# Substitutions in a nanobody against a bacterial DUF503 protein

The target was a bacterial DUF503 domain-containing protein: MAAIGLLEVEFILPTSQSLKDKRRVLRSIKDHLAGKFNVSVAEVGYQEKLGRCQLAVVSIAAERLVVEKRLREVEDRIESHTEISVIDRQVQWL

The starting binder was a nanobody (VHH) of 123 residues: QVQLVETGGGLVQAGGSLRLSCVASGGSIIIKNMGWFRQAPGKERDFVAGIIWSNGIPYYQDSVKGRFTISRDNAKNTVYLQMNSLKPEDTAVYYCKAYVRDLDLDGRLITVWGRGTLVTVSS

A model of the two together, with the target as the first chain:
Amino acid sequence: MAAIGLLEVEFILPTSQSLKDKRRVLRSIKDHLAGKFNVSVAEVGYQEKLGRCQLAVVSIAAERLVVEKRLREVEDRIESHTEISVIDRQVQWL
Amino acid sequence: QVQLVETGGGLVQAGGSLRLSCVASGGSIIIKNMGWFRQAPGKERDFVAGIIWSNGIPYYQDSVKGRFTISRDNAKNTVYLQMNSLKPEDTAVYYCKAYVRDLDLDGRLITVWGRGTLVTVSS
Repeated sequence: MAAIGLLEVEFILPTSQSLKDKRRVLRSIKDHLAGKFNVSVAEVGYQEKLGRCQLAVVSIAAERLVVEKRLREVEDRIESHTEISVIDRQVQWL
Repeated sequence: QVQLVETGGGLVQAGGSLRLSCVASGGSIIIKNMGWFRQAPGKERDFVAGIIWSNGIPYYQDSVKGRFTISRDNAKNTVYLQMNSLKPEDTAVYYCKAYVRDLDLDGRLITVWGRGTLVTVSS
């Protein structure tokens, strides 16, 4: 049976001053993740707030260890983004 | 191994104040943020407040904004929660949380929790 992992990451955007700023930052993150990893990415929370975001990242593979490593690399990439600060994360297996 | 130790809990009358402290010690880590969660009896654990470690910017749950203040002492790896104007509904076990890169785990990002400190606010 395939392994399916869901990473949820909550972060703040301390320098975002408009919805344009937020959308630019989110597009940059989402495009990079989808371009570099075998994942699907969606904004799932705080759409109405300028300084806060929740992203969901899902990945599938034959083995759980493969999904674990991929989602760890995804989390590292999100955390390293200079315009945001990660404040919470969870991994759920589906 | 990194450990978080909370102190400052206790019994206080409504309208009173308490100051919680949490010290991160052990291991070789880079702290990304630290903060506080709370769990009332029969409830799920709830976010209270956090602070970005690099720049000291705080963030709060709406229900505590204006009453609680989070701060940090970077040199002591310590986060503080000043809780003012306490209400009976603030009664909970308060947990410290840290989001860190653990250099002993090849720089992996991990979450570490404290054991909690009980805060009781009486009427």

The site had two chemically different parts. A helical stretch of the target presented the acidic Glu75, Asp76 and Glu79, with Arg72 alongside. Next to it, a strand ran from Ser85 through Val86, Ile87 and Asp88 to Arg89, offering backbone hydrogen bonds and, together with Ile12, some hydrophobic surface.

All structures and changes in binding described here were computed, and none was measured in the lab. Residues are numbered sequentially along each chain, not by an antibody scheme. Each variant carried one substitution in a binding loop (CDR1, CDR2 or CDR3) of the parent, the best design up to that point.

## Lysine 32 to arginine

Lys32, in the binder's CDR1, lay against the target's Glu79 and formed a salt bridge with it. Compared with the parent, the arginine variant was predicted to bind equivalently.

Arg32 made the same contacts, and binder Ile52 picked up target Pro14. Either positive side chain seemed able to serve the glutamate, and the parent kept its lysine.

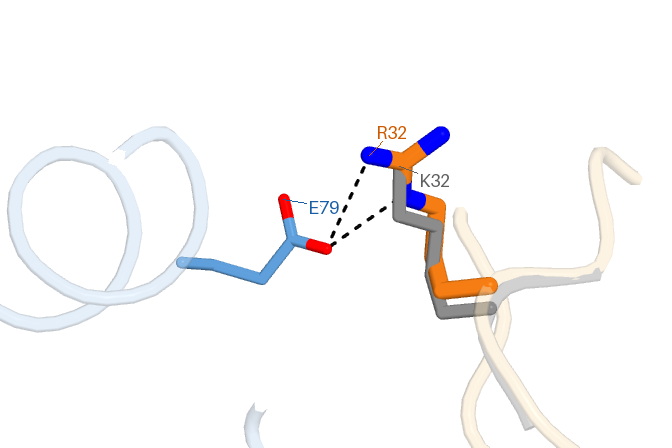
Lysine 32 to arginine, with the old side chain in gray, the new one in orange and the target's Glu79 in blue. Dashes in these pictures mark polar contacts in a single prediction; the text counts only contacts that most of the models share.

## Arginine 101 to aspartate

Arg101, in CDR3, formed salt bridges with both Asp76 and Glu79 on the target helix. By the model's reckoning, the aspartate variant was a far weaker binder than the parent.

The nanobody could no longer be placed reliably on the target. Reversing the charge probably turned attraction to the acidic helix into repulsion. Arg101 stayed.

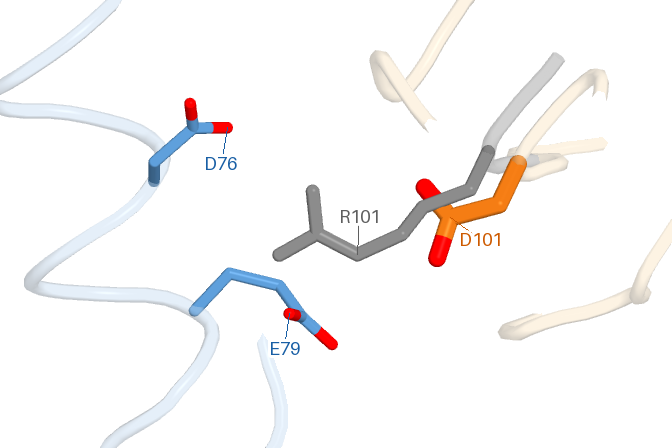
Arginine 101 to aspartate, laid onto the parent's pose beside target Asp76 and Glu79.

## Isoleucine 52 to valine

Ile52, in CDR2, rested against the target's Ser85. After the substitution to valine, predicted binding remained comparable.

Val52 touched target Ile12 as well as Ser85, and binder Ile57 gained contact with target Pro14. The extra carbon of isoleucine apparently mattered little, and the parent was left unchanged.

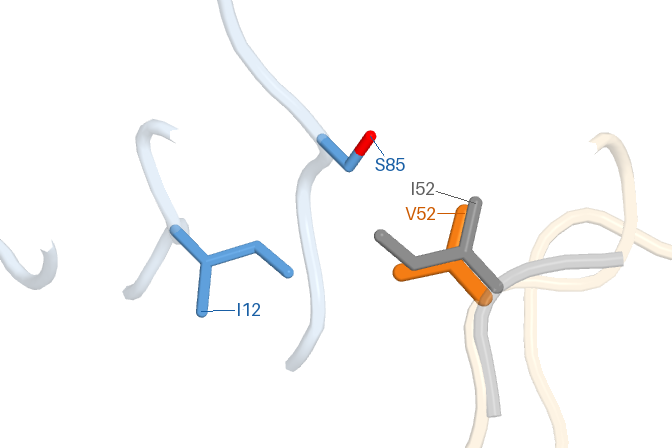
Isoleucine 52 to valine, with target Ile12 and Ser85.

## Lysine 32 to tyrosine

Here a neutral aromatic ring replaced the binder lysine that paired with target Glu79. Checked in silico, the substitution looked like a major downgrade.

No dependable arrangement of the complex emerged. Since arginine had been tolerated, loss of the positive charge was the likeliest cause, though the ring may also have fitted poorly. The variant was discarded.

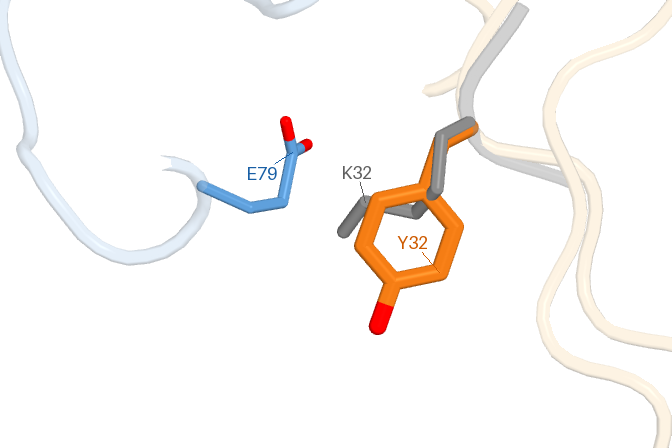
Lysine 32 to tyrosine, beside target Glu79.

## Arginine 101 to threonine

Threonine put a short, uncharged side chain where binder Arg101 had bridged target Asp76 and Glu79. Placed in the parent, it shifted predicted binding very unfavorably.

The binding geometry again became uncertain. Because a neutral residue had failed as well as an acidic one, repulsion alone could not explain both results, which suggested that arginine's charge and reach were themselves needed. Arg101 was retained.

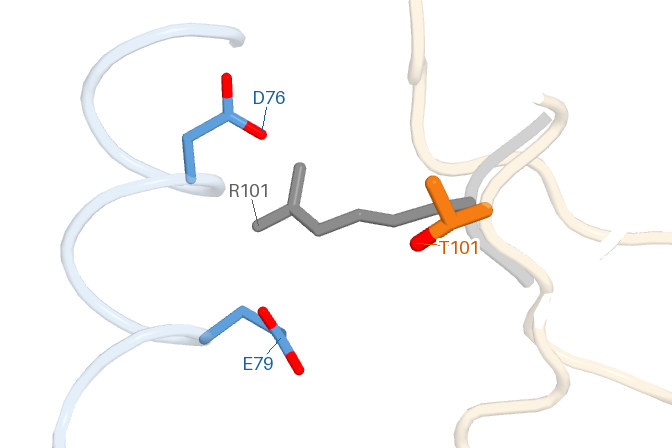
Arginine 101 to threonine, laid onto the parent's pose with target Asp76 and Glu79.

## Leucine 109 to isoleucine

Leu109, in CDR3, nestled against Glu75, Asp76 and Glu79 of the target helix. With isoleucine, computed binding came out far weaker than for the parent.

There was no trustworthy complex, and so no contacts to explain the loss. The two residues are isomers, but isoleucine branches closer to the backbone, which may have spoiled the fit or altered the loop's shape. Leucine stayed.

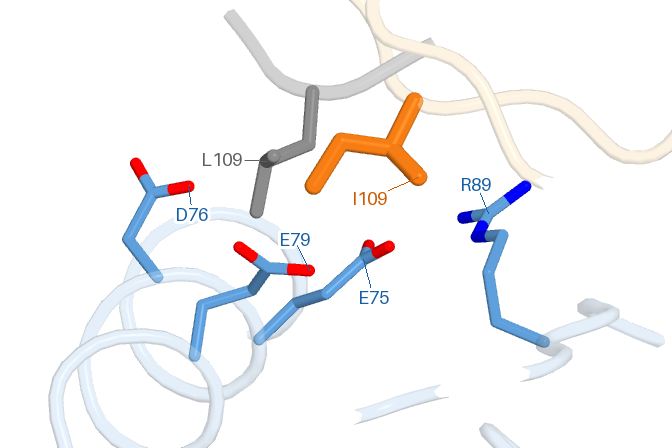
Leucine 109 to isoleucine, with target Glu75, Asp76, Glu79 and Arg89.

## Isoleucine 52 to asparagine

This substitution put a polar amide where binder Ile52 met target Ser85. Set against the parent, the variant was predicted to bind more strongly, and it became the new parent.

Asn52 only grazed target Ile84 and Ser85, but contacts appeared elsewhere. Binder Asn33 hydrogen-bonded to Ser85, while binder Phe47 and Lys97 settled against target Ile87 and Asp88, respectively. As valine had made no clear difference, polarity near the serine may have helped the surrounding residues seat themselves.

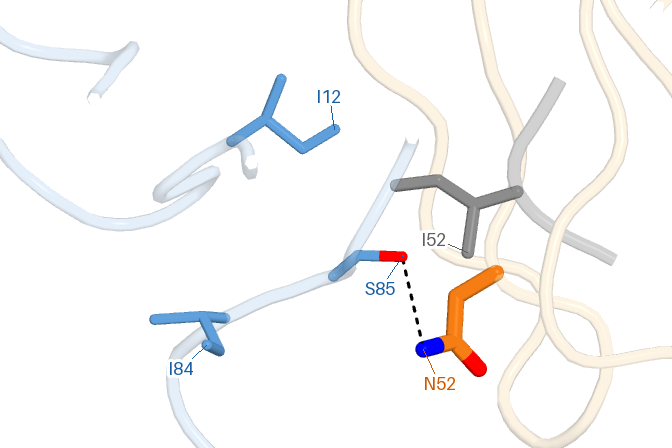
Isoleucine 52 to asparagine, with target Ile12, Ile84 and Ser85.

## Tyrosine 59 to valine

In the new parent, Tyr59 of CDR2 lay across the target's Ile12 and Gly51. The model judged the valine variant a weaker binder than the parent.

Val59 still reached Ile12 but lost Gly51, and binder Thr111 lost contact with target Arg89. Valine was probably too small to cover the surface spanned by the ring, and it was not carried forward.

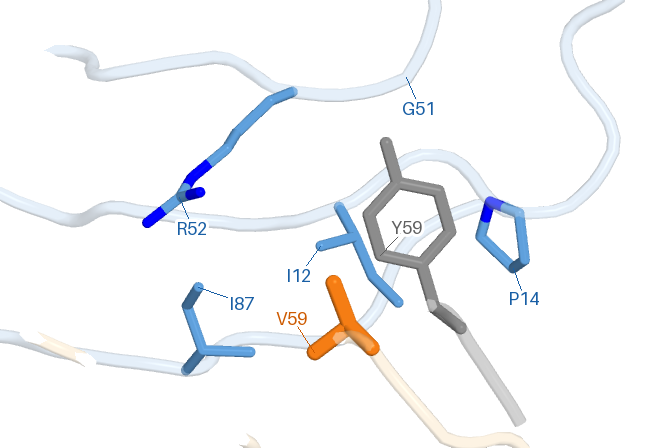
Tyrosine 59 to valine, with target Ile12, Pro14, Gly51, Arg52 and Ile87.

## Threonine 111 to asparagine

Thr111, in CDR3, leaned on Asp88 and Arg89 of the target strand. After the substitution to asparagine, predicted binding improved, and this variant became the parent.

Asn111 stayed against Arg89 and formed hydrogen bonds with its backbone and with Asp88, although binder Lys97 lost its packing against Asp88. The amide, which extends farther than threonine's hydroxyl, probably turned simple contact into specific polar bonding.

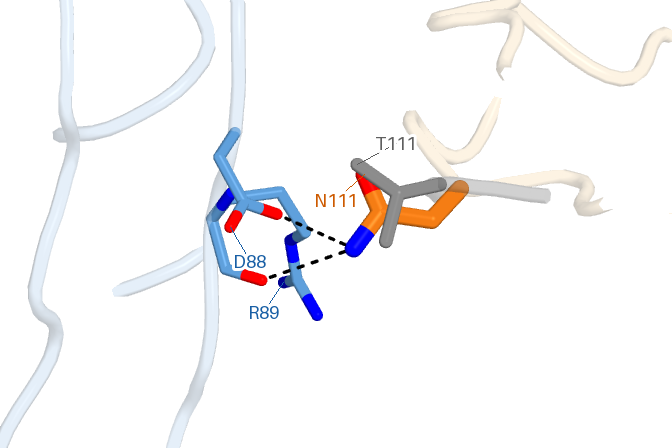
Threonine 111 to asparagine, with target Asp88 and Arg89.

## Lysine 32 to arginine, revisited

Binder Lys32 still paired with target Glu79 in the parent carrying Asn52 and Asn111. Checked in silico in this setting, arginine again looked like a wash.

Arg32 preserved the salt bridge and the packing. Another salt bridge appeared between binder Asp62 and target Lys49, showing that an added contact need not improve a prediction. Lys32 remained.

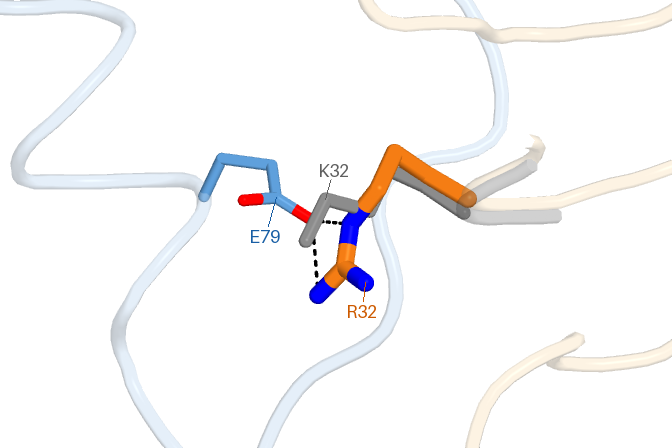
Lysine 32 to arginine, next to target Glu79.

## Lysine 97 to arginine

Lys97, in CDR3, formed a salt bridge with target Asp88 and a hydrogen bond to the backbone of target Ile87. Arginine, placed in the parent, shifted modelled binding unfavorably.

Arg97 kept the hydrogen bond and lay against Ile87, but the salt bridge was gone. Binder Asn111 lost its bond to the target's Arg89 backbone, and binder Asn33 switched from target Ser85 to the Val86 backbone. The bulkier charged group seemed to disturb the network along the strand, and lysine was kept.

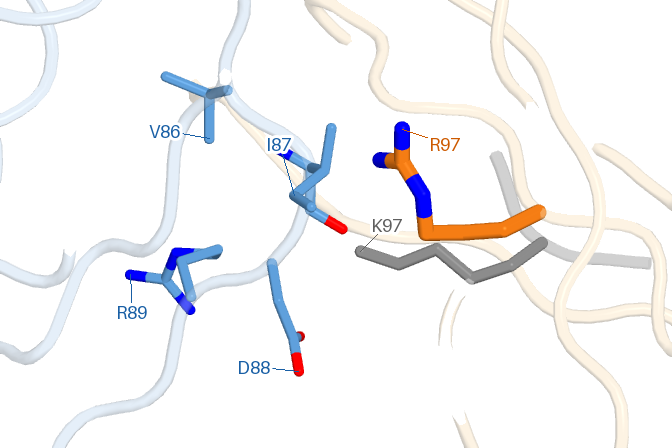
Lysine 97 to arginine, with target Val86, Ile87, Asp88 and Arg89.

## Tyrosine 59 to phenylalanine

This substitution removed only the hydroxyl from the binder ring covering target Ile12 and Gly51. With phenylalanine, predicted binding came out about equal to the parent's.

Phe59 held both contacts, and binder Asp62 gained a salt bridge with target Lys49. Taken with the valine result, this suggested that the ring mattered and the hydroxyl was dispensable. The parent kept Tyr59.

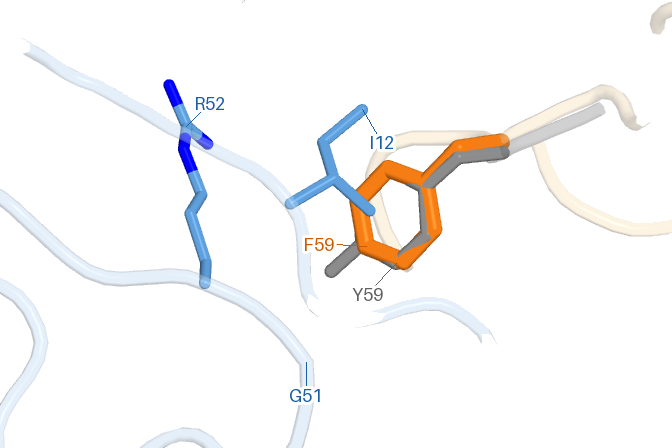
Tyrosine 59 to phenylalanine, with target Ile12, Gly51 and Arg52.

## Isoleucine 57 to lysine

Ile57, in CDR2, sat against Pro14 in a target loop. Relative to the parent, the lysine variant's predicted binding was weaker.

Lys57 found no consistent partner on the target, and a new contact between binder Tyr59 and target Ser85 did not compensate. Proline's nonpolar ring probably suited a compact hydrophobic neighbor better than a flexible, charged one. Ile57 stayed.

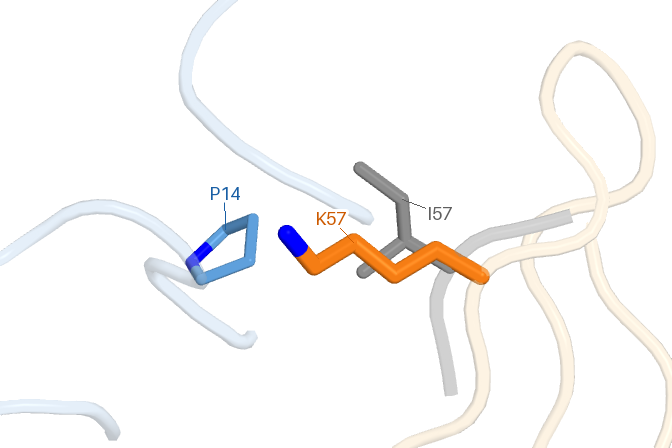
Isoleucine 57 to lysine, with target Pro14.

## Tyrosine 99 to tryptophan

Tyr99, in CDR3, spanned both parts of the site, hydrogen-bonding to target Glu75 and touching Glu79, Val86 and Arg89. By the model's estimate, the tryptophan variant was a far weaker binder than the parent.

Trp99 still touched Val86 and Arg89, but bonded to Glu79 in place of Glu75. Binder Lys97 and Arg101 lost their salt bridges to target Asp88 and Glu79, respectively, and binder Asn111 no longer packed against Arg89. The larger ring probably displaced its neighbors, and Tyr99 was retained.

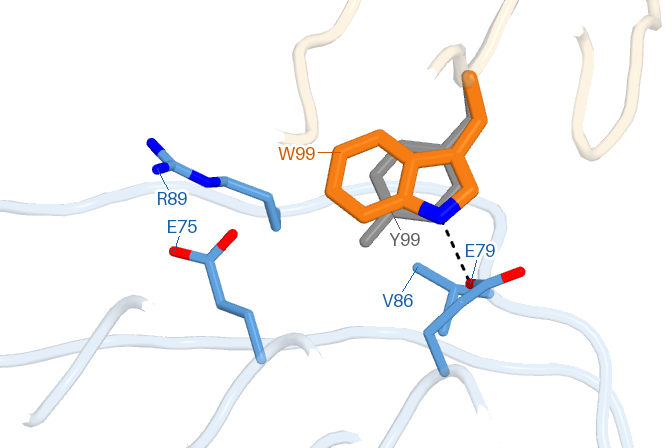
Tyrosine 99 to tryptophan, with target Glu75, Glu79, Val86 and Arg89.

## Asparagine 33 to threonine

Asn33, in CDR1, hydrogen-bonded to the target's Ser85. Computed binding improved after the substitution to threonine, which was carried forward.

Thr33 bonded to the backbone of target Val86 instead. Binder Phe47 and Tyr59 gained contact with target Ile12 and Pro14, respectively, and the backbone of binder Leu109 hydrogen-bonded to target Arg89. Asparagine had also reached Val86 in some earlier designs, so the benefit may have come from a closer overall fit around the shorter side chain.

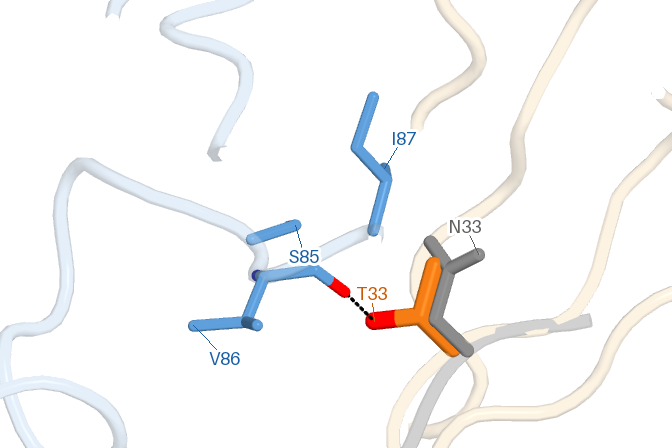
Asparagine 33 to threonine, with target Ser85, Val86 and Ile87.

## Leucine 109 to aspartate

Binder Leu109 now combined its packing against target Glu75, Asp76 and Glu79 with the backbone bond to Arg89. In silico, aspartate looked like a severe downgrade.

Asp109 placed a negative charge close to those acidic residues. Binder Arg101 lost its bridge to Glu79 and binder Arg108 its packing against target Arg72, despite new contacts from binder Lys97 and Tyr99. Repulsion probably contributed, though the isoleucine result suggested that leucine's shape also mattered. Leu109 stayed.

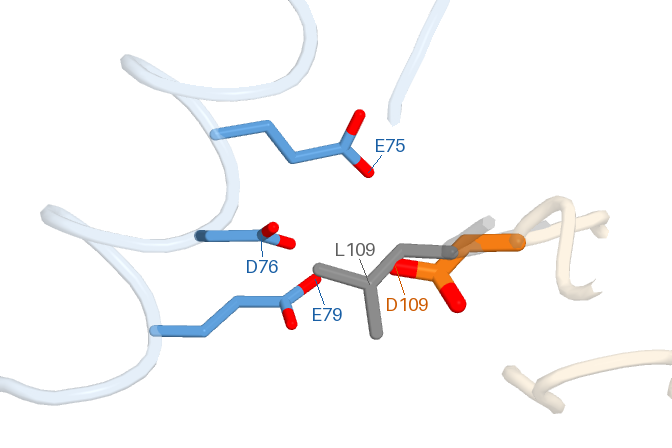
Leucine 109 to aspartate, with target Glu75, Asp76 and Glu79.

## Arginine 108 to glutamine

Arg108, in CDR3, lay against the target's Arg72, bringing like charges together. Glutamine, placed in the parent, left predicted binding about where it was.

Gln108 kept the contact without the charge. Any repulsion had perhaps been mild, or offset by attraction to the acidic residues nearby. The parent kept Arg108.

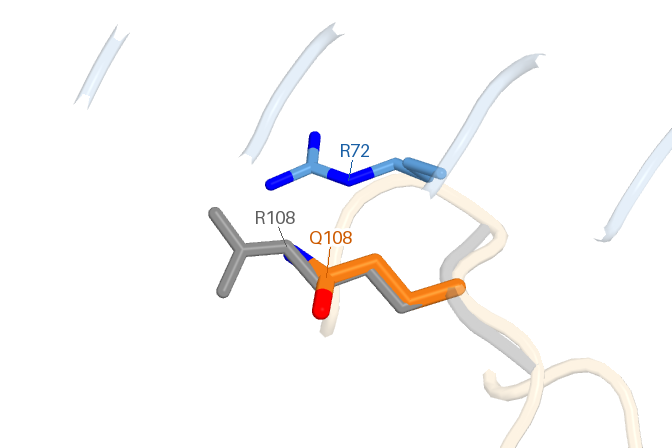
Arginine 108 to glutamine, beside target Arg72.

## The final design

The best design combined isoleucine 52 to asparagine, threonine 111 to asparagine and asparagine 33 to threonine: QVQLVETGGGLVQAGGSLRLSCVASGGSIIIKTMGWFRQAPGKERDFVAGINWSNGIPYYQDSVKGRFTISRDNAKNTVYLQMNSLKPEDTAVYYCKAYVRDLDLDGRLINVWGRGTLVTVSS

It was predicted to bind far better than the starting nanobody, with a confidently modelled interface. In this complex, binder Asn52 hydrogen-bonded to target Ser85, and the backbone of binder Asp106 to target Arg72. The nanobody's framework also took part, with Asp46 forming a salt bridge to target Arg52 and Phe47 lying against target Ile12, Arg52 and Ile87.

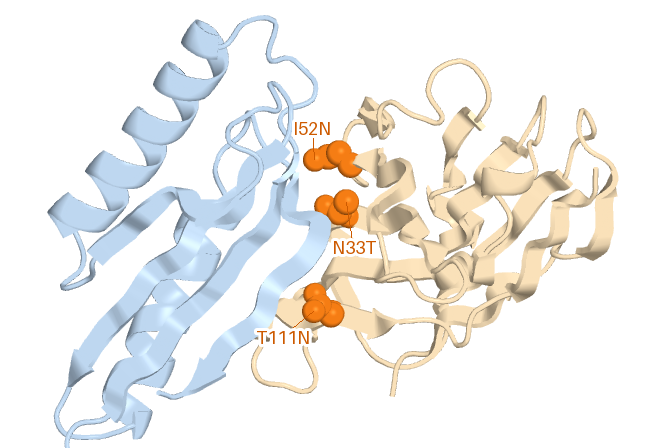
The whole final complex, with the target in pale blue, the binder in pale orange and the side chains that differ from the start as orange spheres.

## What the target wants from a binder

Facing the acidic helix, the predictions favored long, positive side chains on the binder: lysine or arginine at 32, and arginine at 101. They also favored leucine at 109 and tyrosine at 99, where helix met strand. The largest predicted losses came from removing those charges, replacing Leu109 with isoleucine or aspartate, or enlarging Tyr99 to tryptophan.

Along the target strand, where all the predicted gains arose, they favored small hydrogen-bonding residues, the binder's Thr33, Asn52 and Asn111, together with lysine over arginine at 97. Around target Ile12 and Pro14, they favored an aromatic ring over valine at binder position 59, and hydrophobic isoleucine over lysine at 57. Position 108 tolerated the loss of its charge, but at 97, 99 and 109 the predictions argued against even the chemically similar replacements that were tried.